# Residue replacements in a minibinder against a bacterial thioredoxin-dependent peroxiredoxin

The target is a bacterial thioredoxin-dependent peroxiredoxin.

Target sequence: MLKTGQKAPSFELPDATMEMVSLGRFKGKNKVVLFFYAHDSMPQCADEAINFSDREEDFLDQGAVLIGVSQDDVMCHADFCEANGLNAKLLSDVDGEVCKRYGVLHEKNSDGFKRTCVDRVTYIIDRQGVVRYAIPASLHGKEHIAEVLKLVKELN

Starting binder sequence: GLEEEYKELSKRVEKVADPREFAQIPQLYGLKEKYPKEKFEKYMIKFFKKILEKKEKEKEENQ

This is the structural model for those sequences.
């Protein structure tokens, strides 16, 4: 995970509609809630994305945008958003390069096989592009979203 | 139908897309084998329309 107080690594990734989204677009404008997750089909990850999306207006009222990142391709995100009625910005980091820069791409060992996985971590990035919080997601998705919103409210 | 609209819009995009948009098209084509033909074509049509709309707005802003 990234340390608080450091500059958030840059990225430019496509969302479900192939719109290229960069962190720099929000500098001087918005706080950014950047949540990383393994994939749309995993129930805990799906619930997290839905729960964030359900609270999107609360985050916007606090000047914060919600951005999810996983290794799913853009059509996978498009299917997921359509199936669940979501307008959330879910970005495709197919190669995992942005996940690696954010320190959330880790190797897991299962039955003697090594696999890479994206940890569920939410970063709160201030309007100057600085990481203010790094929050591992809990198993209780709604509690995680509520904690993130509380911390966002504490930032200018 | 759908295939005819897909082919027509693809040709129009080729004429106006910038180098960055053009580079995305081959990468998206790599998804064709993962998805049903109609779903892939429907997604691509939305993408092509978005590019063409953007180019029309840029033209209007320059007038």
């Amino acid at each position: 995970m990234l340390k608080t107080g450091q500059k958030a690594p840059s990225f430019e990734l496509p969302d479900a509609t192939m719109e290229m989204v960069s962190l720099g677009r929000f500098k001087g404008k918005n706080k950014v809630v950047l949540f990383f997750y393994a994939h749309d089909s995993m129930p805990q990850c799906a619930d997290e994305a839905i729960n964030f999306s359900d609270r999107e207006e609360d985050f916007l009222d606090q000047g914060a945008v919600l951005i999810g990142v996983s290794q799913d391709d853009v059509m996978c995100h498009a299917d997921f958003c359509e199936a669940n009625g979501l307008n959330a910005k879910l970005l495709s980091d197919v190669d995992g390069e942005v996940c690696k820069r954010y320190g959330v791409l880790h190797e897991k060992n299962s039955d003697g096989f090594k696999r890479t996985c994206v940890d569920r971590v939410t970063y709160i990035i201030d309007r100057q592009g600085v990481v203010r919080y790094a929050i591992p997601a809990s198993l209780h998705g709604k509690e995680h979203i509520a904690e993130v919103l509380k911390l966002v409210k504490e930032l200018n | 139908g759908l295939e005819e609209e897909y082919k027509e819009l693809s040709k129009r995009v080729e004429k106006v897309a910038d180098p960055r948009e053009f580079a995305q098209i081959p990468q998206l084509y790599g998804l064709k084998e993962k998805y049903p033909k109609e779903k892939f074509e429907k997604y691509m049509i939305k993408f092509f329309k978005k590019i063409l709309e953007k180019k029309e707005k840029e033209k209007e802003e320059n007038q």

All structures and binding effects are computed rather than measured, and may be mistaken.

## Step 1: R20E and Q27I

Both replacements lie in binder helix 2, where Arg20 forms a salt bridge with target Glu12 and Gln27 has no stable contact. The pair is predicted to stabilize the complex, and this design becomes the incumbent. Ile27 packs against target Met18, while binder Gln24 gains a hydrogen bond to that methionine's backbone. Glu20 puts a like charge near Glu12, so better enclosure of Met18 is the likelier benefit, although the replacements are not separated here.

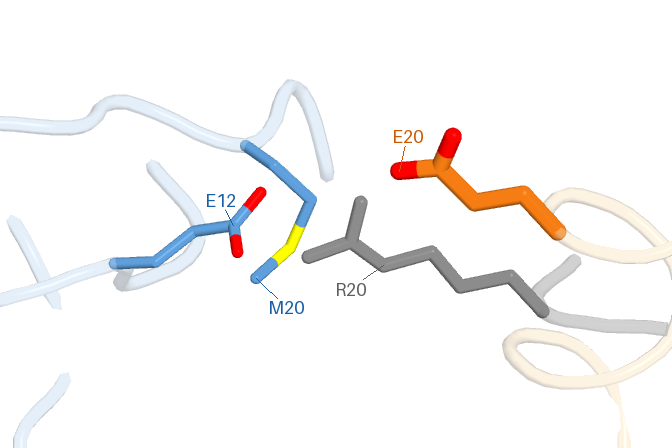
R20E beside target Glu12 and Met20, with the old side chain gray, the new one orange and target residues blue. Only one of the repeated predictions is pictured each time, with dashes for its possible hydrogen bonds; the text counts only contacts that most of the models share.

## Step 2: Q24I

Gln24, in binder helix 2, lies against target Met18 and hydrogen-bonds to its backbone. With isoleucine here, the modelled interface deteriorates sharply. Ile24 still touches Met18 but cannot supply the hydrogen bond, and binder Ile27 loses its Met18 contact. The position appears to need a polar group as well as packing.

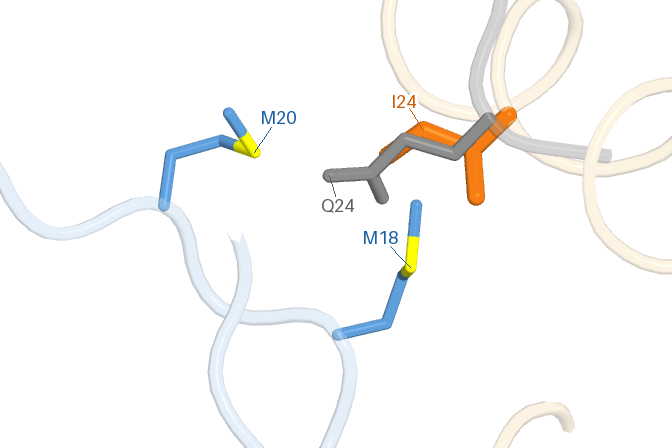
Q24I with target Met18 and Met20.

## Step 3: E20F and F40Y

Binder Glu20 sits near target Glu12, and Phe40, in helix 3, rests on target Met75. The variant comes out behind in the prediction. Phe20 reaches target Met20 and Tyr40 stays on Met75, but binder Ile27 leaves Met18. Disturbed packing or an unhelpful hydroxyl could be responsible, and neither replacement can be singled out.

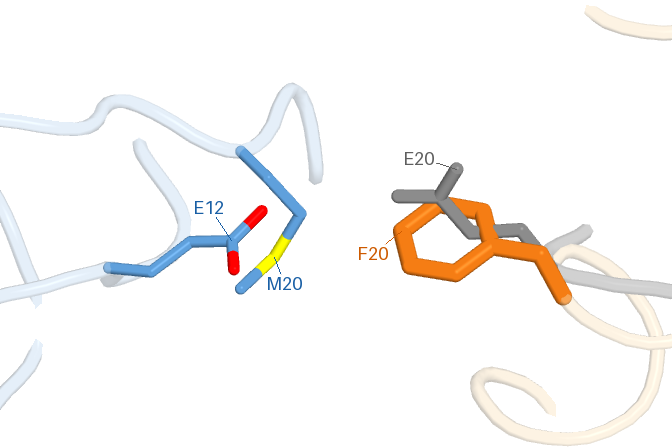
E20F with target Glu12 and Met20.

## Step 4: Y43H

From binder helix 3, Tyr43 hydrogen-bonds to the backbone of target Ala16 and packs against Val74, Met75 and Ala78. Histidine is expected to reduce affinity substantially. It keeps Met75 and Ala78 and forms a hydrogen bond to target Asp79, but loses Ala16 and Val74. Binder Leu28 gains contact with Met75 as Ile27 leaves Met18. The shorter, more polar ring probably cannot span this pocket as tyrosine does.

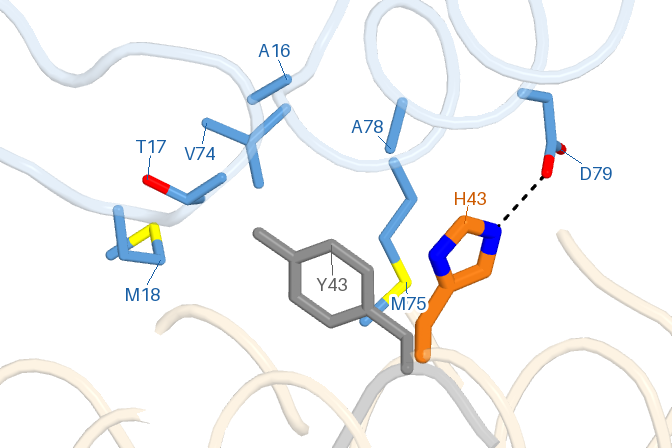
Y43H among target Ala16, Thr17, Met18, Val74, Met75, Ala78 and Asp79.

## Step 5: Y35K and K46R

Tyr35, in a binder loop, packs against target Asp73 and Met75 and hydrogen-bonds to Asp73 and the Cys76 backbone. Binder Lys46, in helix 3, pairs with target Glu82. Together the replacements are predicted to impair binding severely. Lys35 touches Met75 and takes over the Asp73 salt bridge from binder Lys34, but the Cys76 bond is gone. Arg46 only grazes Glu82, and binder Ile27 loses Met18. Either replacement could account for the decline.

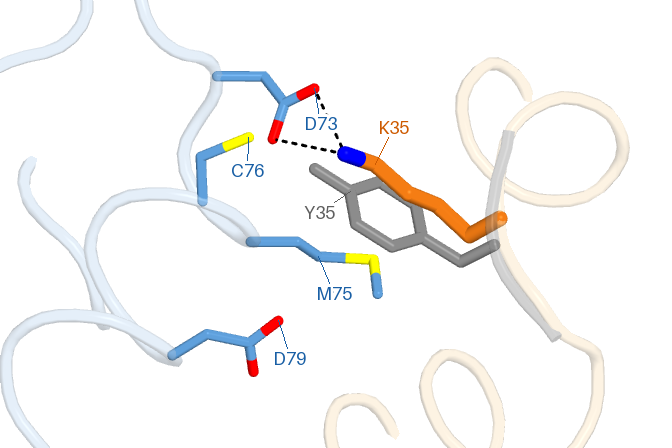
Y35K with target Asp73, Met75, Cys76 and Asp79.

## Step 6: E20A and Y35H

This step replaces binder Glu20, near target Glu12, and Tyr35, which engages target Asp73, Met75 and Cys76. Predicted binding is essentially unchanged. Ala20 makes no stable contact, while His35 retains the Asp73 hydrogen bond and Met75 packing but not the Cys76 bond. Binder Tyr43 gains Met18, Ile27 loses it, and the Lys34 salt bridge disappears. A polar ring may suffice at position 35, or relief of the repulsion at position 20 may mask a cost. The incumbent is kept.

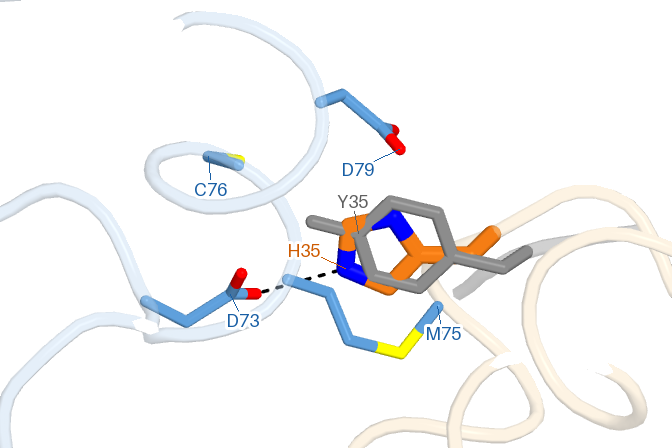
Y35H with target Asp73, Met75, Cys76 and Asp79.

## Step 7: F47Y

Phe47, in binder helix 3, lies against target Met18. The tyrosine variant comes out level in the prediction and is not adopted. Tyr47 makes the same contact, suggesting that the ring does the work and the hydroxyl adds little.

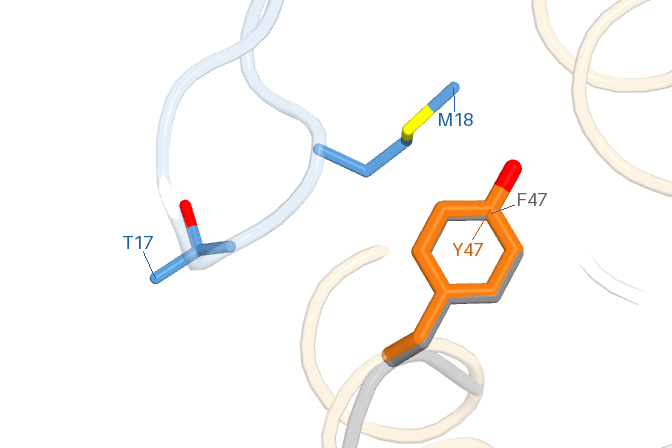
F47Y with target Thr17 and Met18.

## Step 8: L28M

Leu28 contacts target Met18 from binder helix 2. Methionine is predicted to destabilize the complex markedly. Met28 still touches Met18, and binder Tyr43 gains that contact as Ile27 loses it. A similar exchange accompanies the neutral result of step 6, so it does not explain the size of the effect. Branched leucine may simply fit better than a longer, more flexible chain.

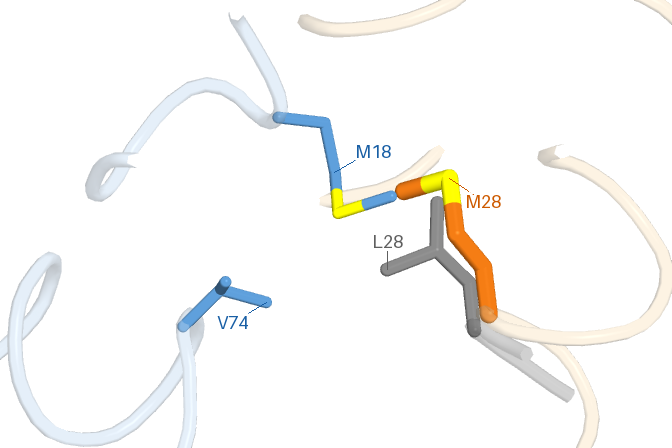
L28M with target Met18 and Val74.

## Step 9: P26A

Pro26 lies within binder helix 2 and has no stable target contact. With alanine, the modelled interface improves, and the variant becomes the incumbent. Ala26 also stays clear of the target, so contacts do not explain the gain. Alanine restores a backbone NH and favors helical structure, which may steady the segment carrying Gln24, Ile27 and Leu28.

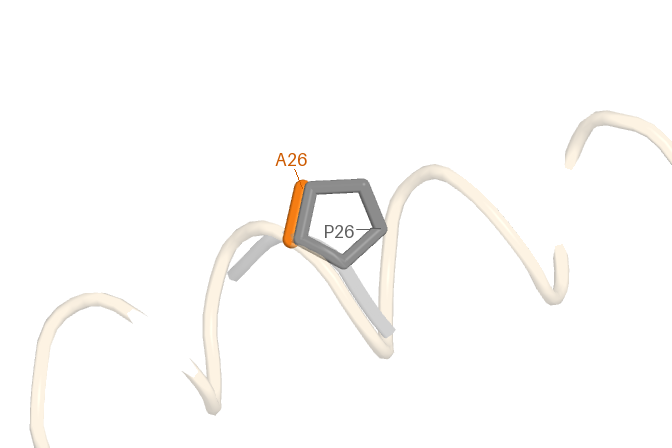
P26A, with no target residue close enough to be drawn.

## Step 10: I51L

Ile51, in binder helix 3, makes no lasting contact with the target. Leucine leaves expected affinity about the same, and the incumbent stands. Leu51 is likewise off the interface. Neighboring Lys50 loses its hydrogen bond to the target Thr17 backbone, which is apparently dispensable.

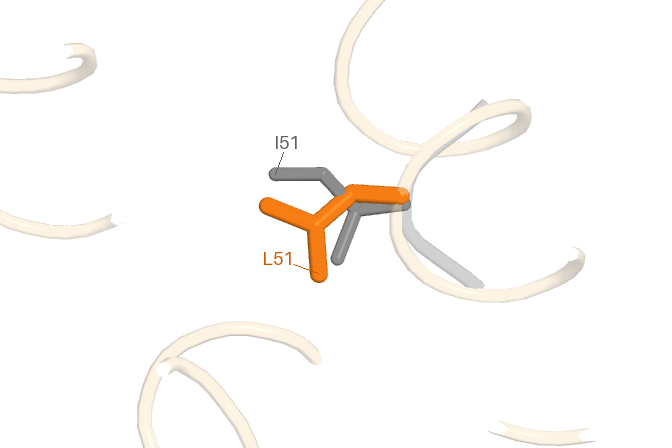
I51L, with no target residue near enough to show.

## Step 11: E3K and E61A

Binder Glu3, in helix 1, and Glu61, in helix 3, have no persistent target contacts. Replacing both has no appreciable effect on predicted binding, and neither change is kept. The new residues form no contacts either, so the charge shift is probably too remote to matter.

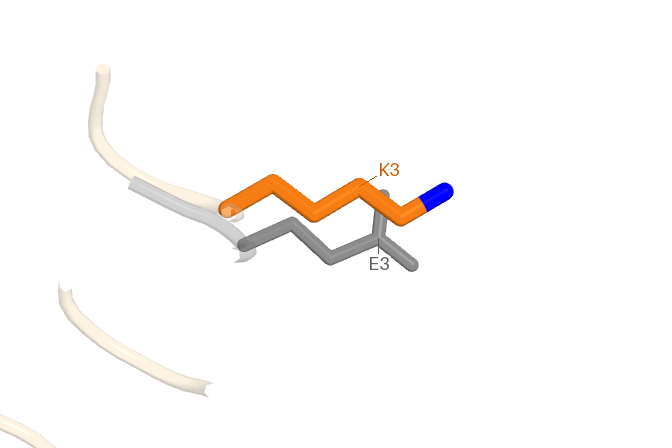
E3K, with no target residue in drawing range.

## Step 12: F22R and K57A

Neither Phe22, in binder helix 2, nor Lys57, in helix 3, engages the target. The variant draws level with the incumbent in the prediction and is set aside. Arg22 and Ala57 also remain unengaged, which presumably explains the tolerance.

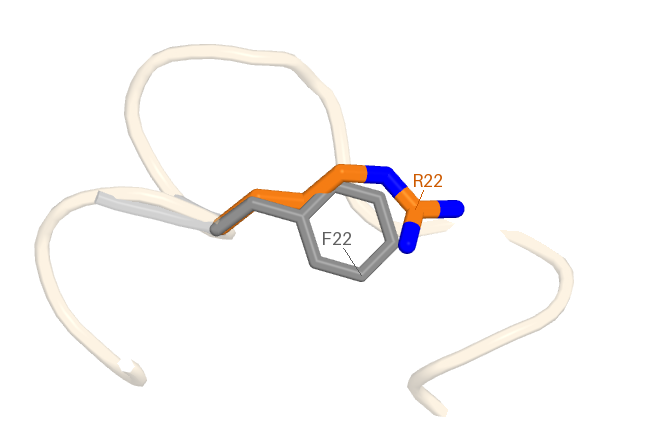
F22R, with no target residue close enough to appear.

## Step 13: Y35F and K50R

Binder Tyr35 hydrogen-bonds to target Asp73 and Cys76, while Lys50, in helix 3, bonds to the side chain and backbone of target Thr17. The pair is expected to reduce affinity greatly. Phe35 packs against Asp73, Met75 and Cys76 without hydrogen bonding. Arg50 touches Thr17 but keeps only the backbone bond. Binder Tyr43 also loses Val74, while Leu28 gains Met75. The missing polar interactions are a plausible cause, though their individual shares are unknown.

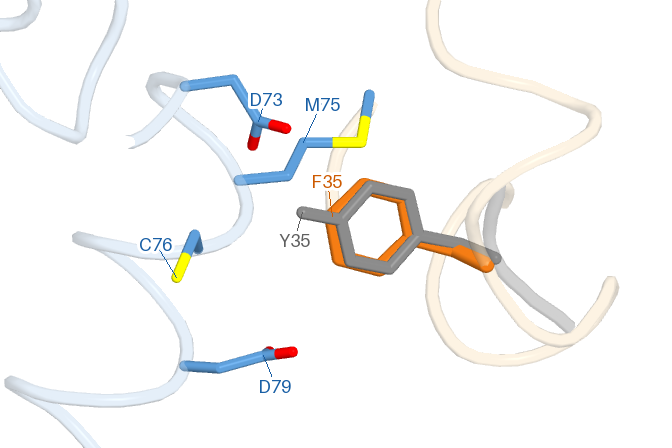
Y35F with target Asp73, Met75, Cys76 and Asp79.

## Step 14: I51L and E61A

These helix 3 replacements, at binder positions without stable target contacts, are now combined. The modelled interface neither improves nor deteriorates appreciably, so the incumbent remains. No contacts appear at either position, and binder Lys50 again gives up its Thr17 backbone bond without evident cost.

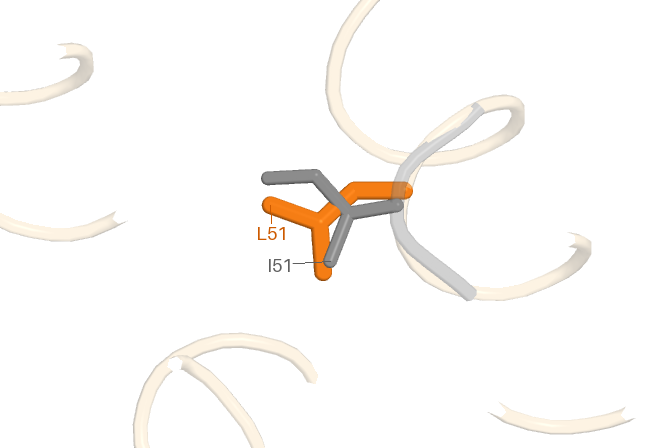
I51L, with no target residue nearby to draw.

## Step 15: E20R and E41I

In the incumbent, Glu20 only brushes target Met20, and Glu41, in helix 3, has no stable contact. The variant is predicted to bind about equally well and is not carried forward. Arg20 restores the salt bridge to target Glu12, while Ile41 stays unengaged. That bridge seems to contribute little, which points to Q27I as the more useful replacement in step 1.

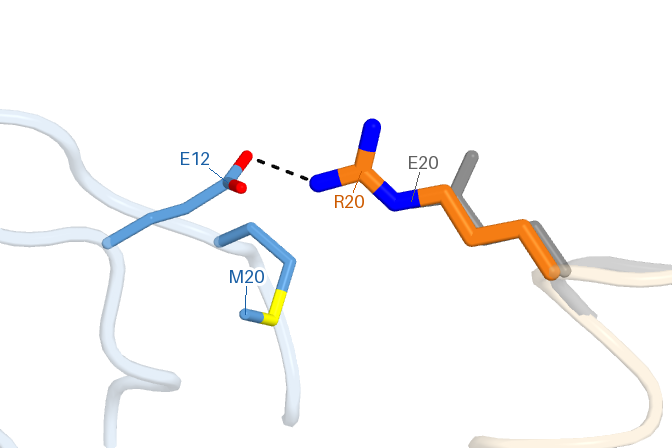
E20R with target Glu12 and Met20.

## Step 16: Q24W and Y35W

Binder Gln24 bonds to the target Met18 backbone, and Tyr35 to target Asp73 and Cys76. The double tryptophan variant falls far behind in the prediction. Trp24 packs against target Met18 and Met20. Trp35 keeps the Asp73 hydrogen bond and touches Asp73, Met75, Cys76 and Asp79. Both backbone bonds are lost, and broader packing apparently fails to compensate. Step 2 suggests that losing Gln24 could be enough.

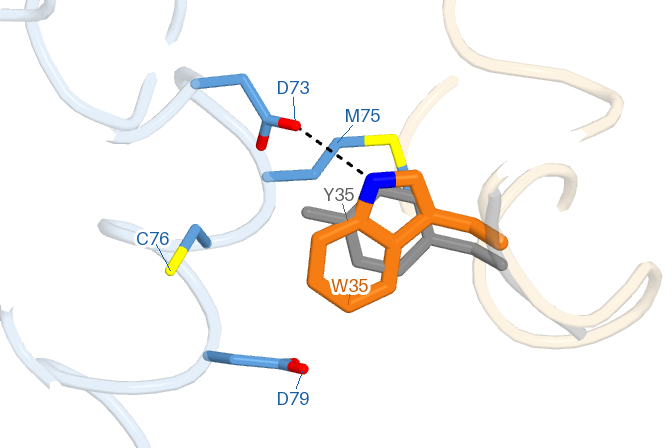
Y35W with target Asp73, Met75, Cys76 and Asp79.

## Final design and interface requirements

The best design is the incumbent from step 9, carrying R20E, P26A and Q27I. It comes out far ahead of the starting binder in the prediction, with a confidently modelled interface.

Final binder sequence: GLEEEYKELSKRVEKVADPEEFAQIAILYGLKEKYPKEKFEKYMIKFFKKILEKKEKEKEENQ

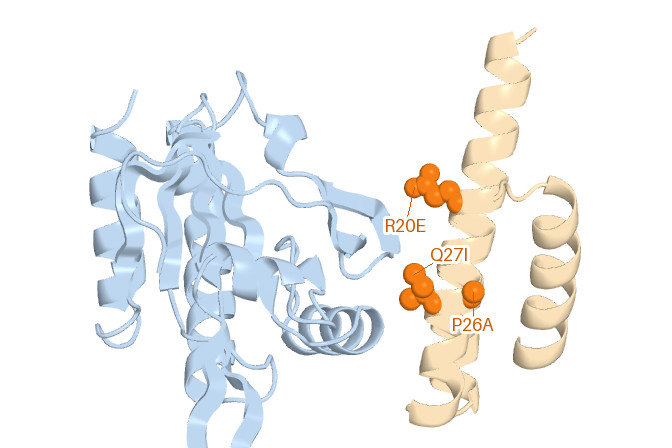
The final complex, with the target pale blue, the binder pale orange and side chains that differ from the start as orange spheres.

The predictions favor hydrophobic enclosure of two target methionines: Met18 by binder Ile27, Leu28 and an aromatic ring at position 47, and Met75 by Leu31, Tyr35, Phe40 and Tyr43. They also favor hydrogen bonds to the target backbone, from Gln24 to Met18 and from Tyr43 to Ala16 and Met18. Position 35 appears best served by a modestly sized polar ring that bonds to target Asp73, although it is only tested in paired replacements. Binder Lys34, Lys39 and Lys50 meet target Asp73, Asp79 and Thr17, respectively, but their individual importance is not established.

The models argue against proline at position 26, methionine at 28, histidine at 43 and the exchange of Gln24 for a hydrophobic residue. Charge at position 20 and the other replacements away from the interface make little predicted difference.